The target was a bacterial gamma-glutamylcyclotransferase, possibly a single domain of the enzyme. Its site combined strands, loops and part of a helix.

Target sequence: MKHPKVWTFFYGSYINLNVLHQVDLVPEHYEVARLNGFDIQIRPLANLVRSDQHCVYGIVATATHDELKRLYAHAEHVLGGVYLPEAVLTVTPDRAIRPALCYISPSMNTKPAANDYIDRIVGPARKFGFPTWYIDRLERFRP

Starting antibody Fv: VH: EVQLVQSGPELKKPGASVKVSCKASGYTFTDYTMNWVRQAPGQGLEWMGWIETDTGEPTYADDFKGRFVFSLDTSVSTAYLQISSLKAEDTAVYYCERGGHSSNWGQGTLVTVSS VL: DIQVTQSPSSLSASVGDRVTITCITSTDISNSLNWYQQKPGKVPKLLISGASRLQPGVPSRFSGSGSGTDFTLTISSLQPEDVATYYCLQLGLEGNTFGQGTKVEIK

Backbone model:
Amino acid sequence: MKHPKVWTFFYGSYINLNVLHQVDLVPEHYEVARLNGFDIQIRPLANLVRSDQHCVYGIVATATHDELKRLYAHAEHVLGGVYLPEAVLTVTPDRAIRPALCYISPSMNTKPAANDYIDRIVGPARKFGFPTWYIDRLERFRP
Amino acid sequence: EVQLVQSGPELKKPGASVKVSCKASGYTFTDYTMNWVRQAPGQGLEWMGWIETDTGEPTYADDFKGRFVFSLDTSVSTAYLQISSLKAEDTAVYYCERGGHSSNWGQGTLVTVSS
Amino acid sequence: DIQVTQSPSSLSASVGDRVTITCITSTDISNSLNWYQQKPGKVPKLLISGASRLQPGVPSRFSGSGSGTDFTLTISSLQPEDVATYYCLQLGLEGNTFGQGTKVEIK
Repeated sequence: MKHPKVWTFFYGSYINLNVLHQVDLVPEHYEVARLNGFDIQIRPLANLVRSDQHCVYGIVATATHDELKRLYAHAEHVLGGVYLPEAVLTVTPDRAIRPALCYISPSMNTKPAANDYIDRIVGPARKFGFPTWYIDRLERFRP
Repeated sequence: EVQLVQSGPELKKPGASVKVSCKASGYTFTDYTMNWVRQAPGQGLEWMGWIETDTGEPTYADDFKGRFVFSLDTSVSTAYLQISSLKAEDTAVYYCERGGHSSNWGQGTLVTVSS
Repeated sequence: DIQVTQSPSSLSASVGDRVTITCITSTDISNSLNWYQQKPGKVPKLLISGASRLQPGVPSRFSGSGSGTDFTLTISSLQPEDVATYYCLQLGLEGNTFGQGTKVEIK
């Protein structure tokens, strides 16, 4: 019996494929993607807020429900961040709409991000060729 | 039976303008982005940009920001490329291409710019 | 714009030879790369989408491989009708980029 896989949009430190591999999440497929109608916040962890004037760059990748459950249960236990899935529509390089799960925290106490946490997002963002203006926005979250 | 039919060849002098048309049929025009591609004589393909056919929003490659303008007339399922202030180096074949499924290219329009 | 480097710029091979053409991108584009064939005097034709998906009607001697930044088009046994210029196209969220092209000839 094959476990069903779903597309998931990652926008924080999980855009780093090596990080996903370290937690035994090995996507069969991935691509860069853009999520319109949201803005990124990193205070102290990556999160999204709705915004008609912004977009978010990230990676859509395939994952099983068990993989996602483990990933975000671990984030809650170890980091104290509660992330819940929402359905979103992403844009992929072939100009297709790709429905995906997107994990967003309903509440997060505002604190400065750590420099090394920002590095873990900016590094992969450069590797994937996210726009310079977007990388500059990520950099502005540094303490 | 997707077809993209482009307007005929153009011979122009430097400084003039040209408007190339690309009429689409066999599919829903507003469902697919329309690309424009240039090929100068004996040279490779250059992606010029695309236009979103549902919104009319163009995106241009860096080398094509300025004198090159994409537009649409959705009532006749037609995309347009306008080139102003023509230069000799604009001499090329210009293709429209529907993104997605294979072999959805216009036949090309030769624009020749000579003094 | 993302940089795409295609090599070689030209090659000459005998009928039956294995031919490889490469494209290297400046950023990780996953599998968002297409391969096109343009025969002399003809419009380009899509051969392979998504780095490896062979289009309907394209002979099985054509294959594509690679992911991330390094991509290869292979013709397993070159035929006379394969004389053409081959292009890769990088697909991106902010635009596309063609490789410089590879002209393939028969010795």

Numbering is sequential along each chain; binder residues carry VH or VL, and unmarked residues are the target's. All structures and binding effects were computed rather than measured.

Initially, VL CDR1 lay against Y30 and K127–G129, VL CDR3 covered the surface around Y57 and P93, and VH CDR2 met R95.

## Trial 1

The modeled complex suggested that VH T33K with VL T27H/L93S greatly loosened binding relative to the starting design. No reliable pose emerged. VL L93 had packed against V32, A33, R34, Y57, T92 and P93, a surface that small, polar serine probably could not cover. VH K33 also put positive charge near R95.

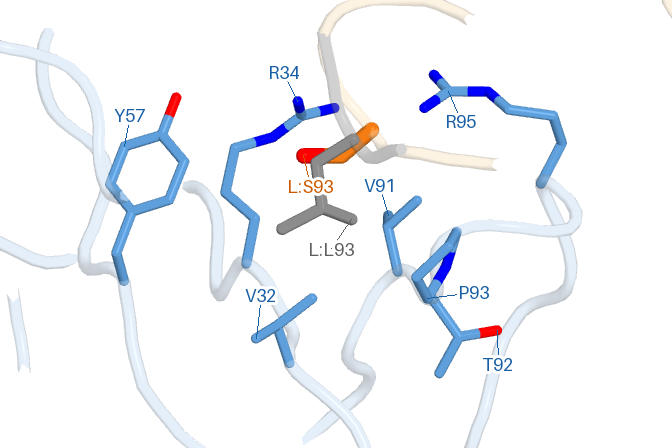
VL L93S overlaid on the earlier pose near V32, Y57 and P93, with the old side chain gray, the new one orange and target residues blue. In every panel, a dashed line is a polar contact in that particular model; a bond that most other predictions lack is treated as absent in the text.

## Trial 2

Under VL N31M/S32M/E94D, the predicted interface became much weaker, with no dependable placement. VL E94 had formed a salt bridge with R34 and a hydrogen bond with Y57. Aspartate kept the charge but shortened the reach, while methionine at VL 32 may have crowded P93.

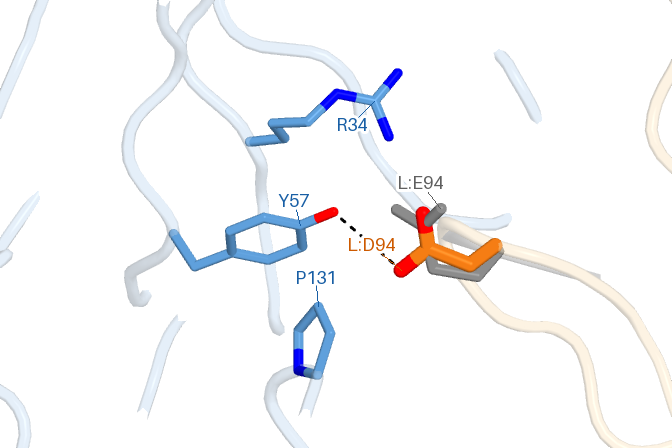
VL E94D with R34, Y57 and P131.

## Trial 3

The VH W50Q and VL T27N/L91H changes badly hurt predicted binding, leaving the pose uncertain. VH W50 had rested on R95, VL T27 on F128 and G129, and VL L91 on P93 and D94. Tryptophan offers arginine a broad aromatic face that glutamine lacks, but no edit could be blamed individually.

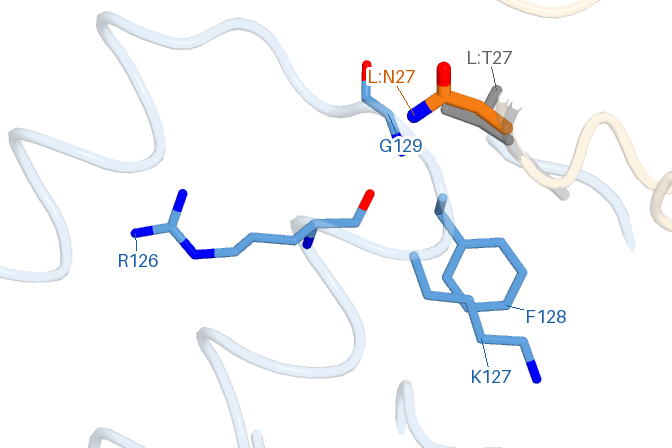
VL T27N overlaid on the earlier pose beside R126–G129.

## Trial 4

Upon VL S30F/S32Y/L93W, the complex was predicted to form far less readily. VL S30 had hydrogen-bonded to the Y30 backbone, and VL S32 and L93 had touched P93. Aromatic rings were plausibly too bulky here, though no trustworthy pose was available to show a clash.

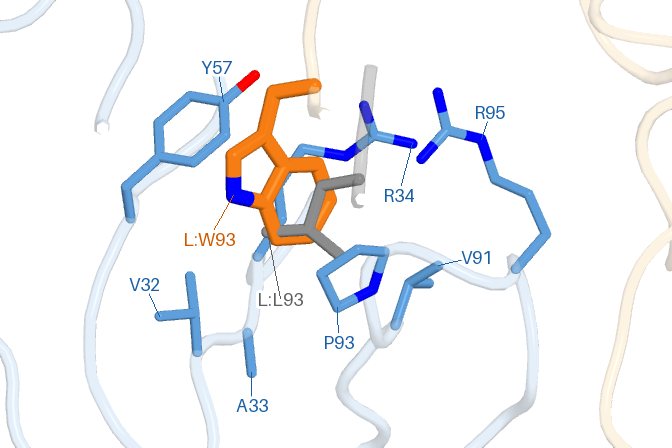
VL L93W with V32, R34, Y57 and P93.

## Trial 5

Modeling suggested that VL N31D/L91D/L93P loosened binding severely, and the antibody found no clear position. Aspartate at VL 91 put negative charge where leucine had met D94. Proline at VL 93, lacking an amide hydrogen and restricting the backbone, may have disturbed that position's backbone hydrogen bond to R95.

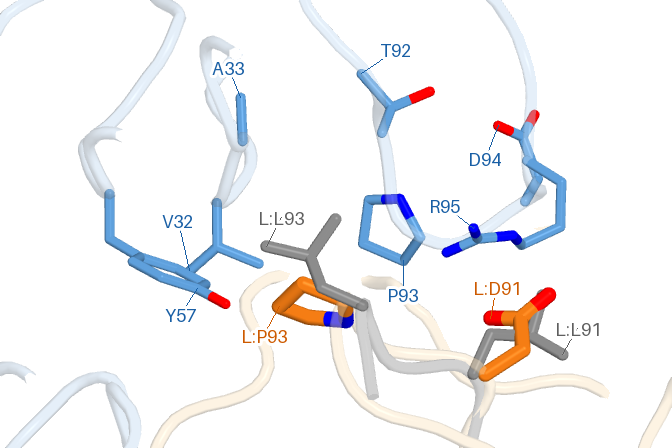
VL L91D/L93P overlaid on the earlier pose near Y57, P93, D94 and R95.

## Trial 6

Under VL D28G/G92E/E94S, the computed interface became far weaker and could not be placed reliably. VL D28 had hydrogen-bonded to Y30 and packed against K127 and F128. Glycine removed that side chain, and serine at VL 94 gave up the charge paired with R34. Either loss could have mattered.

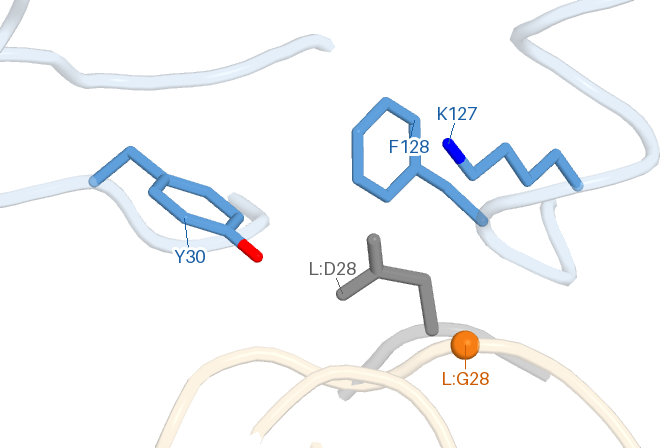
VL D28G overlaid on the earlier pose with Y30, K127 and F128.

## Trial 7

The VL T27N/R53K/G92R change helped predicted binding and became the best design so far. Where threonine had only packed, VL N27 hydrogen-bonded to the backbones of R126 and K127. VL G92 had grazed P93 and R95, whereas arginine reached the G129 backbone. VL 53 made no lasting contact either way.

Exposed backbone suits such hydrogen-bond donors, although the credit could not be divided. VL T27N had also appeared in trial 3, suggesting that its companions caused that loss.

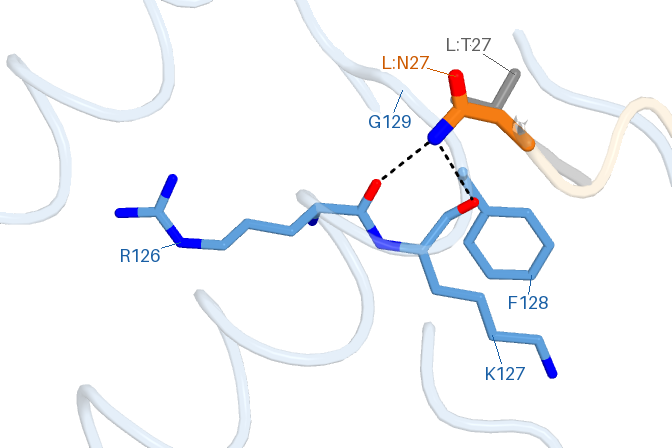
VL T27N with R126, K127, F128 and G129.

## Trial 8

Upon VH E52D, the modeled complex formed much less readily than with the best design so far, and no credible pose remained. VH E52 had made a salt bridge with R95. This lone edit preserved charge while removing one methylene, so the pairing probably depended on glutamate's reach.

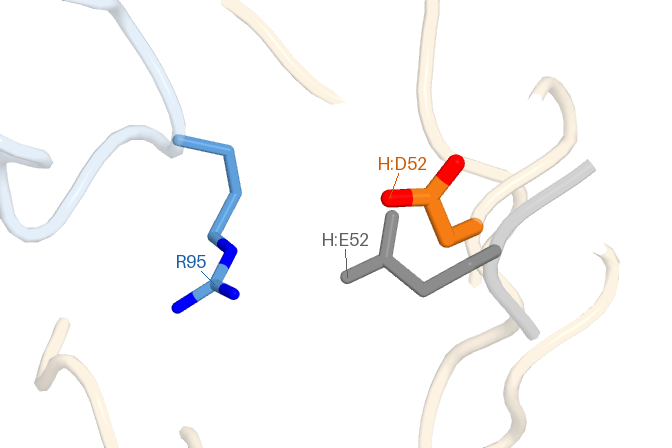
VH E52D with R95.

## Trial 9

The model suggested that VL D28E/S30T/L91T sharply loosened binding, with no settled pose. VL D28 and S30 had both hydrogen-bonded to Y30. Lengthening one and branching the other may have spoiled that fit, while threonine at VL 91 offered P93 less nonpolar surface.

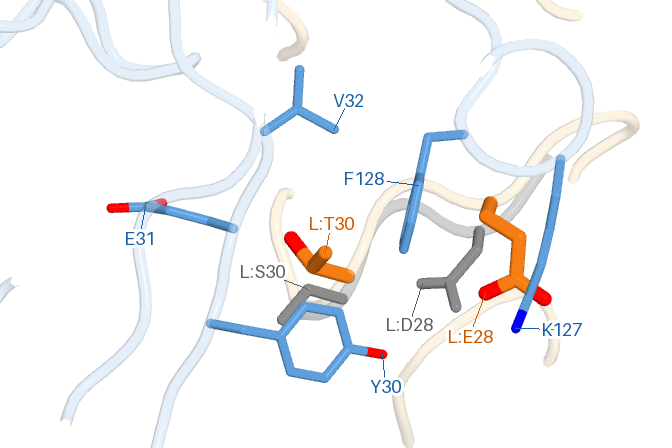
VL D28E/S30T overlaid on the earlier pose near Y30, E31, K127 and F128.

## Trial 10

Under VL N27M/S32D/L91D, the expected interface became much weaker, and its geometry was unresolved. Methionine could not reproduce the side-chain hydrogen bonds of VL N27 to R126 and K127. The new aspartates replaced residues touching P93, and nearby E31 and D94 may have repelled them.

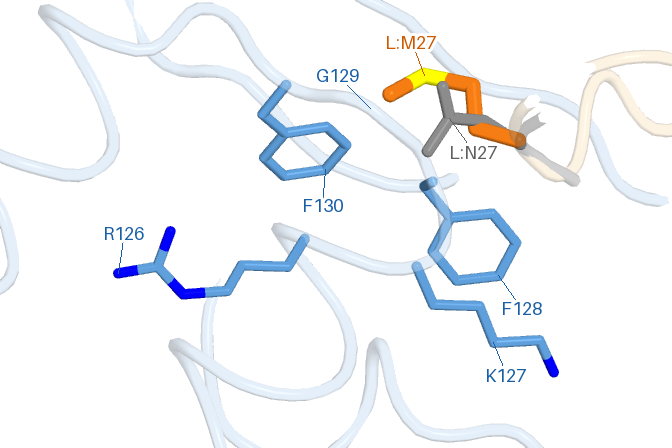
VL N27M overlaid on the earlier pose beside R126–F130.

## Trial 11

The VH G99L and VL S30G/L93I changes helped computed binding and were carried forward. VL G30 lost serine's hydrogen bond to Y30, but VL N31 now bonded to the Y30 backbone and VL S32 to E31. Glycine's flexibility may have let the loop resettle.

VH L99 only brushed D94. VL I93 kept most of leucine's packing and showed a backbone hydrogen bond to R95, but missed V91 and T92. The gain belonged to the combination.

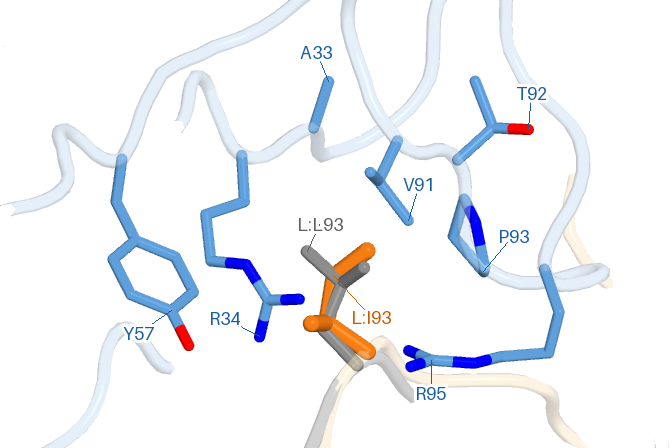
VL L93I with R34, Y57, V91, T92 and P93.

## Trial 12

Upon VH L99Y with VL S32E/I93N, the complex was predicted to form far less readily, without a convincing pose. Glutamate at VL 32 brought like charge toward E31, serine's former partner. Asparagine at VL 93 probably suited the surface around V32 and Y57 poorly, and VH Y99 added bulk near D94.

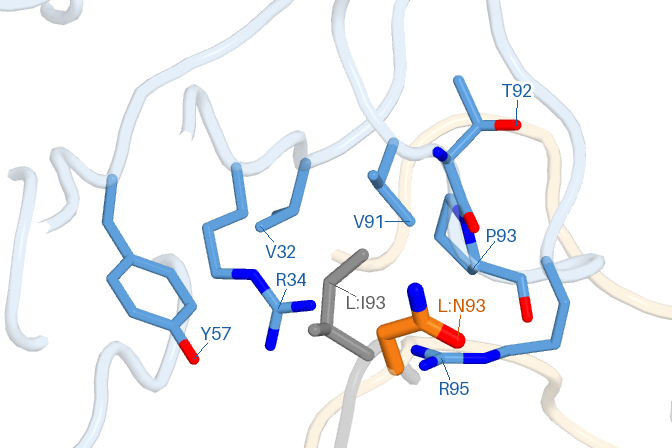
VL I93N overlaid on the earlier pose near V32, Y57 and P93.

## Trial 13

The modeled result suggested that VL S32L/L91F/R92P greatly loosened binding, and the pose became uncertain. Leucine lacked the hydroxyl with which VL S32 could bond to E31, and proline could not reach G129 as VL R92 had. Phenylalanine at VL 91 may also have crowded P93.

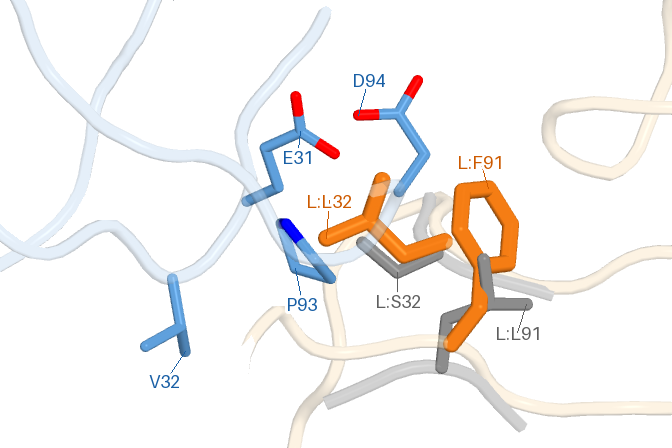
VL S32L/L91F overlaid on the earlier pose with E31, V32, P93 and D94.

## Trial 14

Under VL I93L, the predicted interface became stronger, making this the best design so far. The restored leucine regained V91 and T92 and kept the backbone bond to R95, although VL E94 stopped packing against Y57. Leucine branches farther from the backbone than isoleucine, which probably fitted this surface better. Trial 11 had therefore likely gained despite its isoleucine.

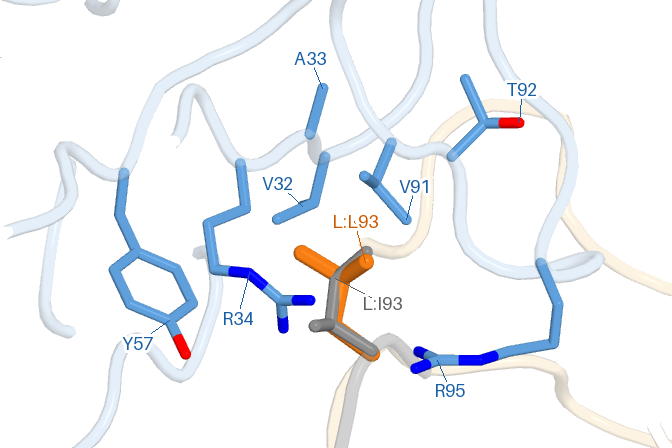
VL I93L with V32, Y57, V91, T92 and R95.

## Trial 15

The VH T33N and VL N31K/E94D changes hurt predicted binding heavily, leaving no reliable pose. VH T33 had packed against R95, VL N31 had bonded to the Y30 backbone, and VL E94 to Y57. As in trial 2, aspartate may have fallen short, but both trials also changed VL N31.

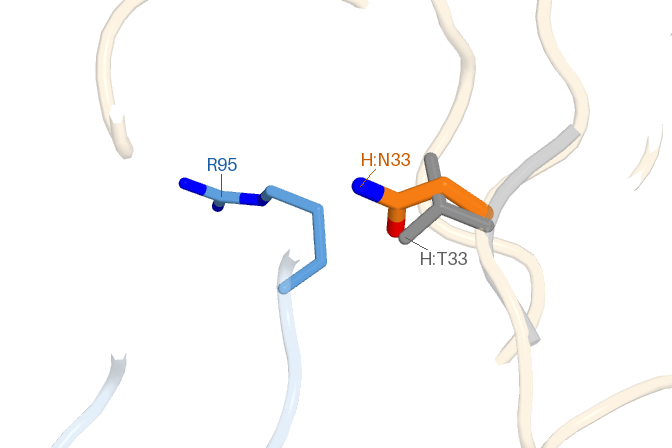
VH T33N overlaid on the earlier pose beside R95.

## Trial 16

Upon VH L99I with VL D28N/N31S, the modeled complex formed less readily, and the edits were dropped. VL N28 kept its hydrogen bonds but no longer packed against Y30 or K127, and VL N27 lost touch with F128. VL S31 retained only the backbone-to-backbone bond with Y30, while VH I99 grazed D94 and R95. The thinner VL CDR1 contacts probably explained the decline.

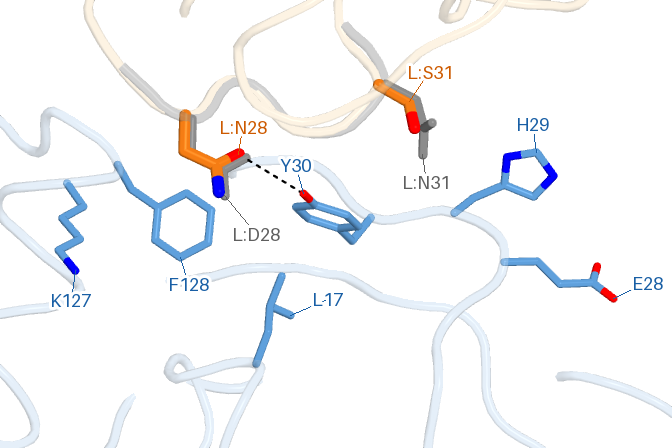
VL D28N/N31S with H29, Y30, K127 and F128.

## What the target wants

The overall best design came from trial 14 and carried VH G99L and VL T27N/S30G/R53K/G92R. It was predicted to bind far better than the start, with a confidently modeled interface.

Final design: VH: EVQLVQSGPELKKPGASVKVSCKASGYTFTDYTMNWVRQAPGQGLEWMGWIETDTGEPTYADDFKGRFVFSLDTSVSTAYLQISSLKAEDTAVYYCERLGHSSNWGQGTLVTVSS VL: DIQVTQSPSSLSASVGDRVTITCITSNDIGNSLNWYQQKPGKVPKLLISGASKLQPGVPSRFSGSGSGTDFTLTISSLQPEDVATYYCLQLRLEGNTFGQGTKVEIK

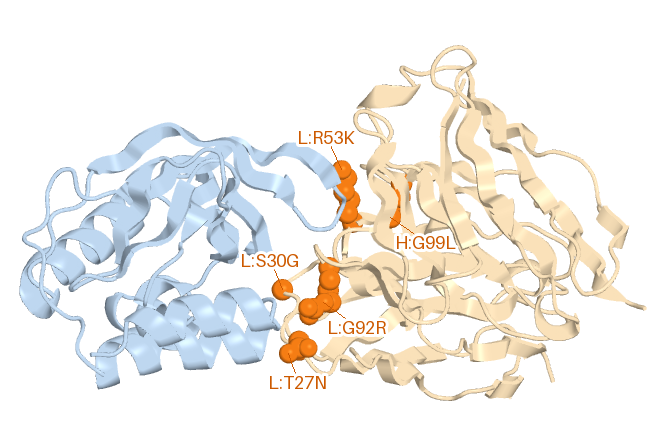
The final complex, with the target pale blue, the binder pale orange and side chains differing from the start as orange spheres.

The predictions favored leucine at VL 93, spanning V32–R34, Y57 and V91–P93, and glutamate at VH 52, pairing with R95 alongside VH T33 and W50. Only those two preferences were isolated by single edits.

The combined edits favored hydrogen-bond donors, VL N27 and R92, toward the R126–G129 backbone. Along Y30 and E31, they favored compact polar residues, VL D28, N31 and S32, with glycine at VL 30. VL L91 supplied nonpolar packing against P93, and VL E94 reached Y57, although its initial salt bridge with R34 did not persist.

The predictions argued against shortening VH E52 and, less directly, against shortening VL E94, adding bulk or negative charge at VL 32 or 91, and placing polar residues, proline or tryptophan at VL 93.